The starting design was an antibody Fv set against an Hpt domain-containing protein from an unclassified Arthrobacter. All structures and outcomes here were predicted by computation, and none was measured in an assay.

Target sequence: MVVHVGRTAAATFASNFLALLQDRLTQVQTALGTANLAAALGAVLSLKTSSAMVGAEQLTRYCTGLEKELREGRIPNADALPRIAADLRPALTDVLASMPPDADG

Starting design: VH: EVQLVESGPGLVKPSETLSLTCTVSRFSISKAFWTWIRQPPGKGLEWIGGILYNGITYYSSWAKSRVTISVDTSKNQFSLKLSSVTAADTAVYYCARVNSPLLPFDMDFDLWGQGTLVTVSS VL: DIQMTQSPSSLSASVGDRVTITCQSIKSIWSWSFGWYQQKPGKAPKLLIYEADKLQSGVPSRFSGSGSGTDFTLTISSLQPEDFATYYCAGNHGSSSSATFGQGTKVEIK

Structure prediction before any mutation:
């Protein structure tokens, strides 16, 4: 049944995630740049949660590392974040292309 | 028993390209991040770079201009090419697996090849 | 660019001694990307500690790691004859261009 959720529904989930991705990245980078621990943790958790929901495992793991540093009271360097985020569109597109077409017919 | 084995010429002439292959046994190359590390004789370890199964590469800052790392999933292998070698590139070269399959710069190299000495000599 | 400096560069100790090796970086290192390695002559390095303080499977419990940020420590609680080796720290500050190893600490058994 889940296998037949369909390409259209999966594409909508990925598209919604990608539409908000840049705002979430900006929130993380701004909070880290201003050394605001509470804001950074909130922004990182939002990014972590949304990336986990769409199966963006590399971004989820990176956010887990940022979260761990922040919970220990440190402002981490996130220099790899733009590269990891930029790789998401092709990766999500490749996953969608490998899914079977909708079988509703 | 997962194994990594480095192979390639042990002697390379200056200005030529050093070329090594790491063969992975009993583990799918598609399930991890793979890296090259070298050690000049009598010196410490130096991270060169790595490759994820889908071809995405990461390099140390010095490696970007001279190093190409590639993967061949059909042969379960990944490779290192280092161009324009000098005597400073003489080292034991190791391939290694990153325990976490997700980030190319996790530093938890849990499995290493035995290493191969490459000497750059005229 | 990250430089990680280990202290001491070498040491001699007796079986049963507590041995402490430190690794220091000018820039903060991600704790979860930080590890310690043991290398015996003619052999590949062996992972001892990952994520700064987690013991790798199969490594004796006399090895432990601690620290965060710019200062990390490897401790051998009771040195054994098989522990003579060179020890390396490894880490980065969240980018691939910062991945590096310390210069090593040689531990010799008296």
């Amino acid at each position: 049944m889940v296998v037949h959720v369909g390409r259209t529904a999966a594409a909508t989930f990925a598209s919604n995630f990608l539409a908000l991705l840049q705002d979430r990245l900006t929130q993380v980078q701004t909070a880290l740049g201003t050394a605001n621990l509470a804001a950074a943790l909130g922004a990182v958790l939002s990014l972590k949660t949304s990336s986990a929901m769409v199966g963006a495992e590399q971004l989820t793991r990176y956010c887990t590392g940022l979260e761990k540093e922040l919970r220990e009271g440190r402002i981490p360097n996130a220099d790899a974040l733009p590269r990891i985020a930029a790789d998401l569109r092709p990766a999500l597109t490749d996953v969608l292309a490998s899914m079977p077409p909708d079988a509703d017919g | 028993e997962v194994q990594l084995v480095e192979s390639g010429p042990g002697l390379v002439k200056p200005s030529e390209t050093l070329s090594l292959t790491c063969t992975v046994s009993r583990f799918s190359i598609s399930k991890a991040f793979w890296t090259w590390i070298r050690q000049p004789p009598g010196k410490g370890l130096e991270w060169i770079g790595g490759i994820l199964y889908n071809g995405i590469t990461y390099y140390s800052s010095w490696a970007k201009s001279r190093v190409t790392i590639s993967v061949d999933t059909s042969k379960n292998q990944f490779s290192l090419k280092l161009s324009s070698v000098t005597a400073a590139d003489t080292a034991v070269y190791y391939c290694a697996r990153v325990n976490s399959p997700l980030l190319p710069f996790d530093m938890d190299f849990d499995l290493w090849g035995q290493g191969t000495l490459v000497t750059v000599s005229s | 660019d990250i430089q990680m400096t280990q202290s001491p560069s070498s040491l001699s100790a007796s079986v049963g001694d507590r041995v402490t090796i430190t690794c220091q970086s000018i820039k903060s290192i991600w704790s979860w990307s930080f590890g310690w390695y043991q290398q015996k002559p003619g052999k590949a390095p062996k992972l001892l500690i990952y994520e700064a303080d987690k013991l790798q499977s199969g490594v004796p419990s006399r090895f432990s790691g601690s620290g965060s940020g710019t200062d990390f420590t490897l401790t051998i609680s009771s040195l054994q004859p098989e522990d003579f080796a060179t020890y390396y720290c490894a880490g980065n500050h969240g980018s691939s261009s910062s991945a590096t190893f310390g210069q090593g600490t040689k531990v010799e058994i008296k």

With each chain numbered sequentially, heavy-chain CDR-H3 lay over the target's Arg61 and Tyr62, while CDR-H2 reached its Arg83 and Asp87. Light-chain CDR-L1 covered the target from Arg61 to Glu69, and CDR-L3 met the loop leading from Asn77 to Ala80.

## Mutant 1: CDR-L1

The swaps were light-chain S28A + W30F + S31R. Ser28 had grazed target Arg74, Trp30 had packed on Tyr62, Gly65 and Leu66 and hydrogen-bonded to Asn77's backbone, and Ser31's backbone had bonded to Glu69. The mutant ranked far worse, with no reliable pose. Phenylalanine lacks tryptophan's ring NH, one possible cause.

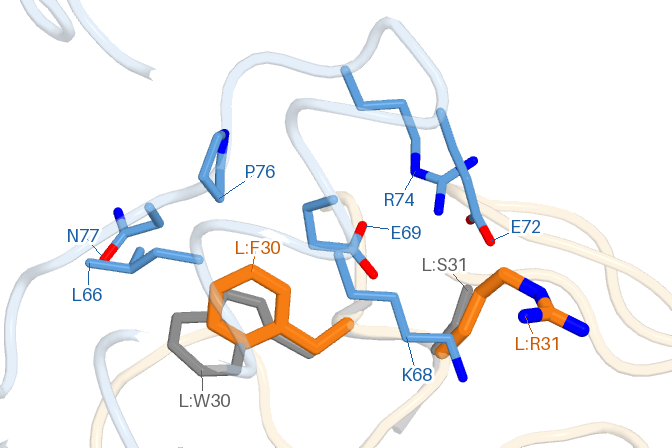
Light-chain W30F + S31R on the earlier pose near target Leu66, Glu69 and Asn77, with old side chains gray, new ones orange and target residues blue. Only one of the repeated predictions is pictured each time, with dashes for its possible hydrogen bonds; the text counts only contacts that most of the models share.

## Mutant 2: CDR-H3 and CDR-L1

Heavy-chain L103F came with light-chain I29Y + S31N. Leu103 had rested on target Arg61 and Tyr62, Ile29 had brushed Glu69, and Ser31 had bonded to it. Binding was predicted to weaken sharply. No dependable placement emerged, perhaps because the added rings crowded the interface.

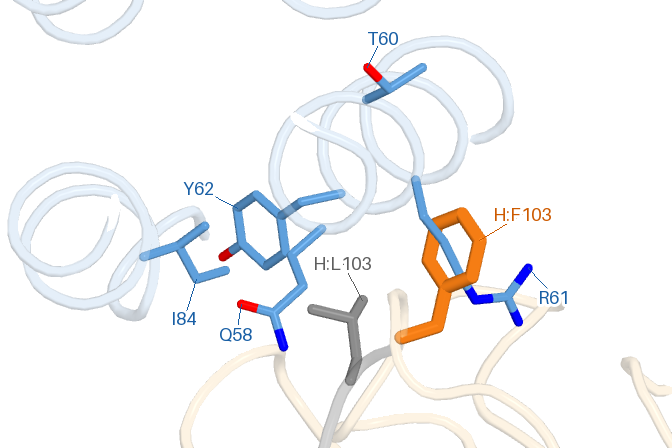
Heavy-chain L103F on the earlier pose, beside target Arg61 and Tyr62.

## Mutant 3: Three loops

Heavy-chain Y58N joined light-chain I29G + H93G. Tyr58 had leaned on target Arg83 and His93 on Asn77, with Ile29 just reaching Glu69. This ranked much worse and left the pose uncertain. Smaller side chains may have sacrificed packing, and glycines may have loosened the loops.

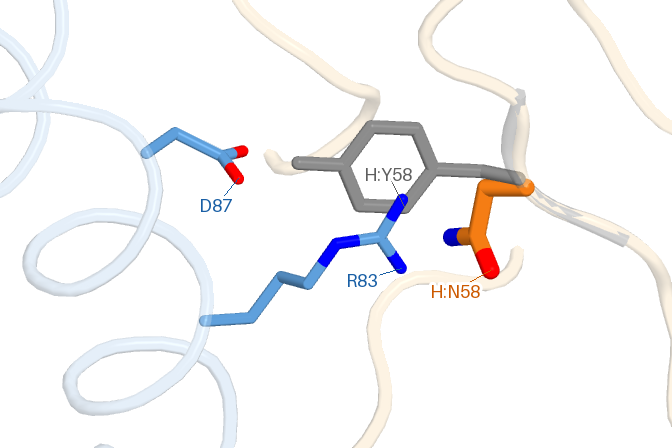
Heavy-chain Y58N on the earlier pose, near target Arg83 and Asp87.

## Mutant 4: Both CDR3 loops

Heavy-chain L103Y + D106E accompanied light-chain S95R. Leu103 had packed on target Arg61 and Tyr62, Asp106 had salt-bridged Arg61, and Ser95 had skimmed Asp79 and Ala80. Predicted binding fell steeply, and no pose could be trusted. All three side chains grew, possibly beyond the available room.

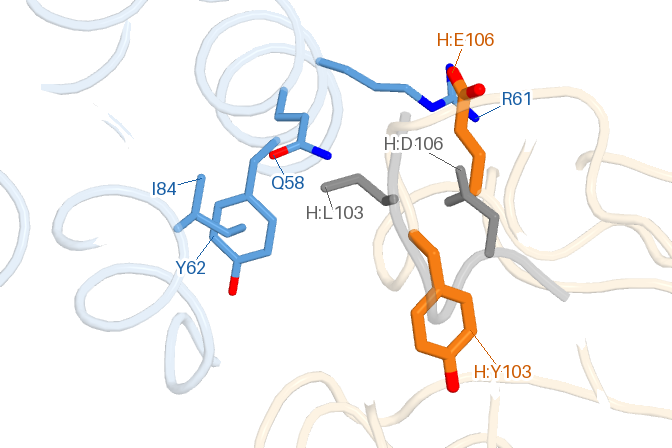
Heavy-chain L103Y + D106E on the earlier pose, around target Arg61 and Tyr62.

## Mutant 5: Leucines and a tryptophan

The swaps were heavy-chain L102Y + L103Y and light-chain W32E. All three original residues had packed on target Arg61, with Leu102 also meeting Glu57 and Gln58, Leu103 Tyr62, and Trp32 Gly65. The mutant ranked worse, without a clear pose. Disturbed packing around Arg61 was a plausible cause.

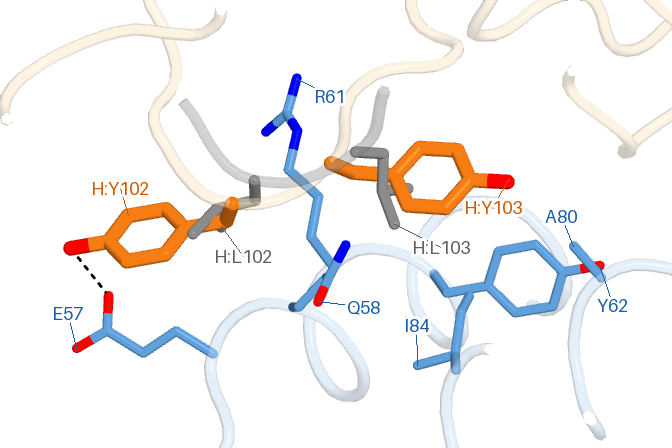
Heavy-chain L102Y + L103Y near target Glu57, Arg61 and Tyr62.

## Mutant 6: CDR-H2 and CDR-H3

Heavy-chain L52H + I56Y + F105I altered a faint touch on target Gln58, packing on Asp87, and packing on Tyr62 and Ala80, respectively. The swaps were predicted to weaken binding and gave no trustworthy pose. Isoleucine may have filled the phenylalanine's place poorly.

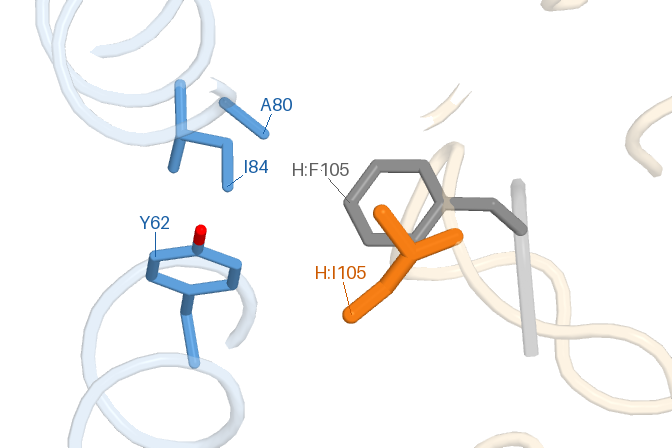
Heavy-chain F105I beside target Tyr62, Ala80 and Ile84.

## Mutant 7: A CDR-L1 serine and two heavy-chain sites

Heavy-chain S30G + P101K came with light-chain S31T. Only Ser31 had held a steady contact, its backbone bond to target Glu69. The mutant ranked better and became the working design.

Thr31 kept that bond and added one to target Arg74. Light-chain Trp32 gained a hydrogen bond to Gly65's backbone, while heavy-chain Ser100 lost its bond to Arg61. Threonine's branching may have steadied its hydroxyl, though the heavy-chain swaps, still out of contact, could also have helped.

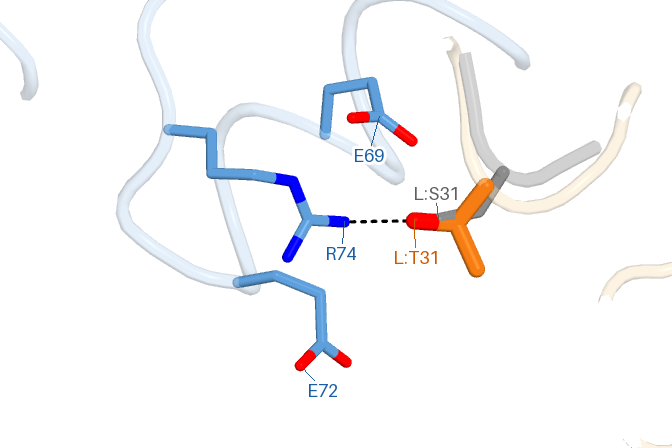
Light-chain S31T with target Glu69, Glu72 and Arg74.

## Mutant 8: Outside the contacts

Heavy-chain I29D + M107H and light-chain S97N replaced residues with no steady hold on the target. They were predicted to strengthen binding, and all were carried forward.

Only Asn97 reached the target, grazing Ile84, but the pose shifted. Heavy-chain Pro104 now packed on Arg61, light-chain Lys27 salt-bridged Asp79, and light-chain Thr31 gained another bond to Glu69. Heavy-chain Ile56, Thr57 and Leu103 let go of Asp87, Arg83 and Tyr62, respectively. The benefit was probably indirect, through this reseating.

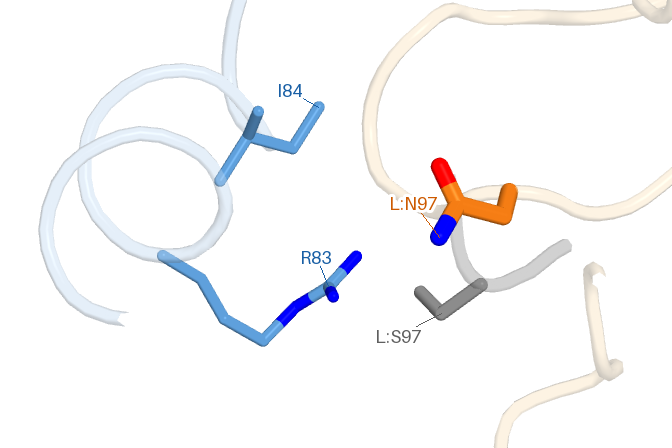
Light-chain S97N near target Arg83 and Ile84, with the old binder laid onto the new pose.

## Mutant 9: Polar residues

Heavy-chain S100D joined light-chain D53S + N92Q, all at positions lacking steady target contact. The result ranked far worse than the working design and had no reliable pose. The contacts offered no explanation.

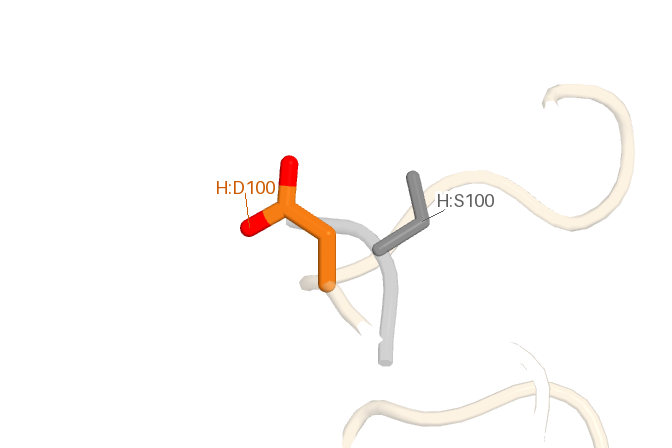
Heavy-chain S100D on the earlier pose, with no target residue close enough to draw.

## Mutant 10: A proline and CDR-L1

Heavy-chain P104F was combined with light-chain W30L + T31S. Pro104 had touched target Arg61, Trp30 had spanned Tyr62 to Asn77, and Thr31 had held Glu69 and Arg74. Binding was predicted to weaken greatly, and the placement became uncertain. As in mutant 1, losing the tryptophan's broad ring and hydrogen bond was a suspect.

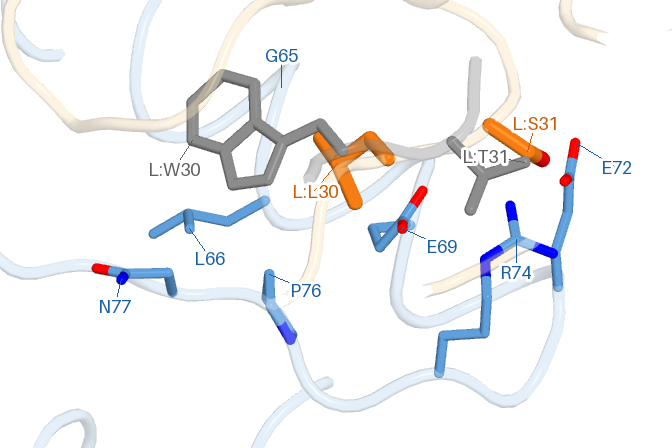
Light-chain W30L + T31S on the earlier pose, near target Leu66, Glu69, Arg74 and Asn77.

## Mutant 11: Both CDR2 loops and CDR-L3

The swaps were heavy-chain Y58I and light-chain E51R + S96N. By now Tyr58 packed on target Gln58, Glu51 salt-bridged Lys68, and Ser96 brushed Ala80 and Arg83. This mutant ranked much worse, with no settled pose. Arginine facing Lys68 would likely turn attraction into repulsion.

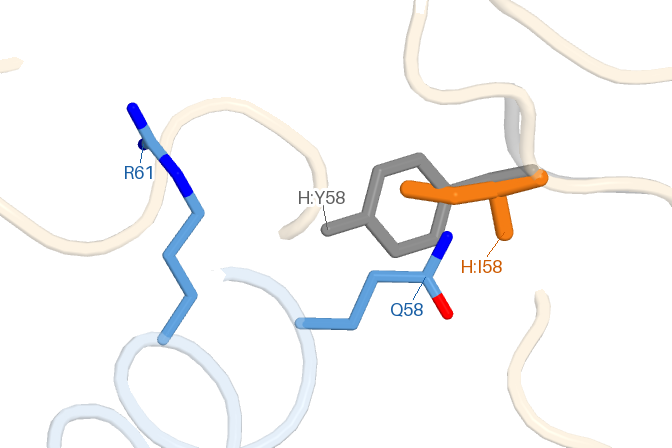
Heavy-chain Y58I on the earlier pose, near target Gln58 and Arg61.

## Mutant 12: Acids in CDR-H3

Heavy-chain S100D + P104E came with light-chain A99L. Of the old residues, only Pro104 had steadily touched the target, at Arg61. The mutant ranked better and took over as the working design.

Glu104 formed a salt bridge with Arg61, while Asp100 and Leu99 made no steady contact. That charge pair was the likeliest benefit, although it was not isolated. S100D had also appeared in mutant 9, so it did not decide outcomes alone.

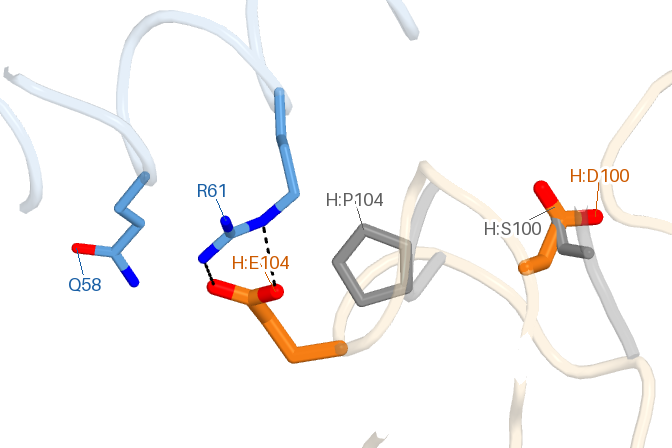
Heavy-chain P104E + S100D with target Gln58 and Arg61.

## Mutant 13: Position 104 and CDR-L3

Heavy-chain E104P joined light-chain N92Q + S98E. Glu104 had paired with target Arg61, and the others had lacked steady contacts. Predicted binding dropped sharply, leaving no dependable pose. The missing salt bridge may have mattered, as may N92Q, shared with mutant 9.

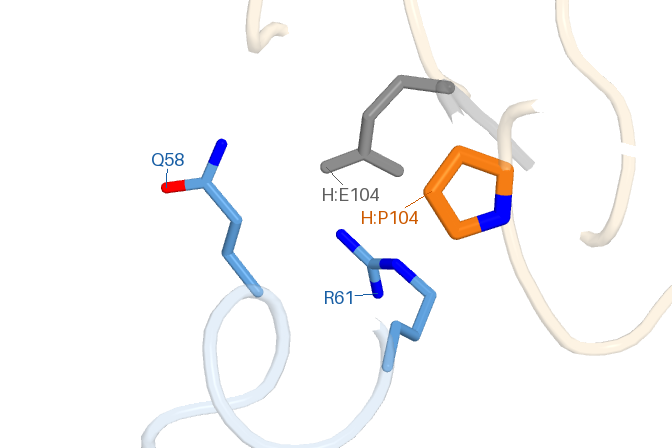
Heavy-chain E104P on the earlier pose, beside target Gln58 and Arg61.

## Mutant 14: Three contact residues

Heavy-chain E104P accompanied light-chain T31S + H93W. Glu104 had bridged to target Arg61, Thr31 had engaged Glu69 and Arg74, and His93 had made a backbone hydrogen bond with Asn77. The mutant ranked far worse.

Pro104 made no steady contact and Trp93 only grazed Asn77. Ser31 still bonded to Glu69 and Arg74, but lost the side-chain bond to the former and packing on the latter. Light-chain Lys27 released Asp79, and light-chain Trp32 traded its Gly65 bond and Glu69 packing for packing on Arg61. The polar losses apparently outweighed the gains, which included heavy-chain Thr57's restored bond to Arg83.

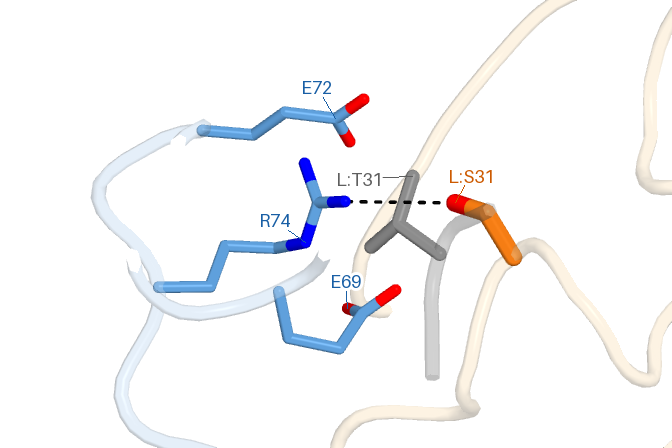
Light-chain T31S with target Glu69, Glu72 and Arg74.

## Mutant 15: Along CDR-H3

In heavy-chain V98A + E104P + F109I, only Glu104 had steadily engaged the target, through Arg61. These swaps were predicted to weaken binding. Pro104 packed on Arg61 without pairing its charge, and the other two stayed out of contact. This again suggested a role for the salt bridge, though the smaller side chains may also have unsettled the loop.

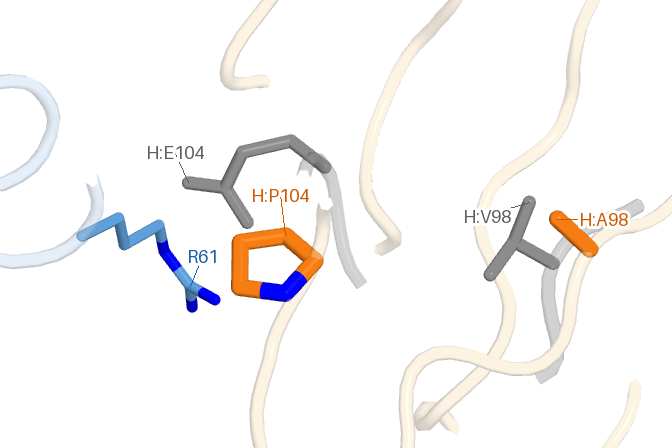
Heavy-chain E104P + V98A near target Arg61, with the old binder laid onto the new pose.

## Mutant 16: A phenylalanine and two light-chain sites

Heavy-chain F105H came with light-chain I29V + S95G. Phe105 had nestled among target Gln58, Arg61, Tyr62 and Ile84, while Ile29 had brushed Glu69 and Ser95 Ala80. The mutant ranked much worse.

The pose moved, His105 made no steady contact, and light-chain Thr31 lost a bond to Glu69. Val29 and Gly95 kept their faint touches. The smaller, more polar histidine probably suited this partly hydrophobic patch poorly.

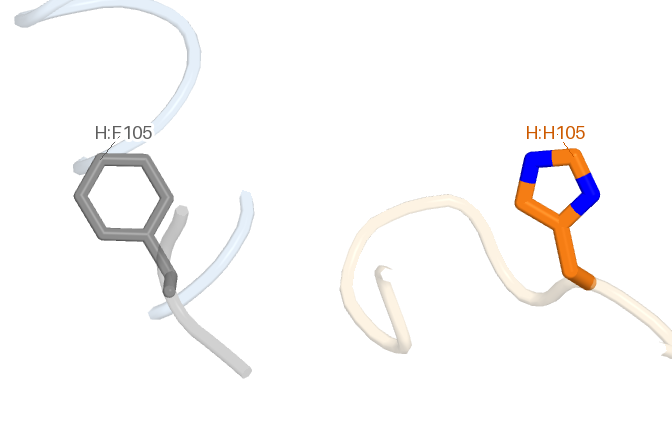
Heavy-chain F105H, with the old binder laid onto the new pose and no target residue close enough to draw.

## What the predictions favored

Mutant 12 was the best design overall and ranked far better than the start, with a moderately confident predicted interface. It carried heavy-chain I29D + S30G + S100D + P101K + P104E + M107H and light-chain S31T + S97N + A99L.

Final design: VH: EVQLVESGPGLVKPSETLSLTCTVSRFSDGKAFWTWIRQPPGKGLEWIGGILYNGITYYSSWAKSRVTISVDTSKNQFSLKLSSVTAADTAVYYCARVNDKLLEFDHDFDLWGQGTLVTVSS VL: DIQMTQSPSSLSASVGDRVTITCQSIKSIWTWSFGWYQQKPGKAPKLLIYEADKLQSGVPSRFSGSGSGTDFTLTISSLQPEDFATYYCAGNHGSSNSLTFGQGTKVEIK

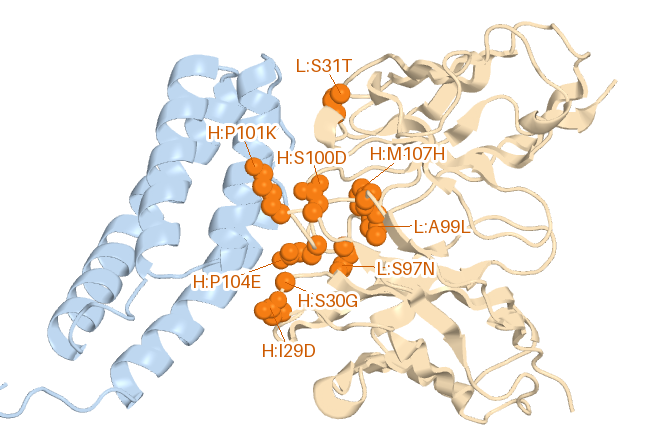
The final complex, with the target pale blue, the binder pale orange and side chains that differ from the start as orange spheres.

No swap was tested alone, so each preference was an inference. Around target Arg61, the predictions favored an acid at heavy-chain 104, leucines at 102 and 103, and a hydrophobic ring at 105 reaching Tyr62 and Ile84. Along target Gly65 to Asn77, they favored light-chain Trp30 and Trp32, whose rings both packed and hydrogen-bonded, with a small, branched, hydroxyl-bearing Thr31 between Glu69 and Arg74.

Opposite charges completed the interface: light-chain Glu51 met target Lys68, light-chain Lys27 met Asp79, and heavy-chain Lys31 met Glu57. Heavy-chain Tyr53 and Tyr58 hydrogen-bonded to Glu57 and Gln58, while light-chain His93 and Gly94 supplied backbone bonds around Asn77 and Ala80.

The predictions disfavored mutants that replaced either light-chain tryptophan or heavy-chain Phe105, put an aromatic at heavy-chain 103, removed the acid at heavy-chain 104, or set a positive charge opposite target Lys68.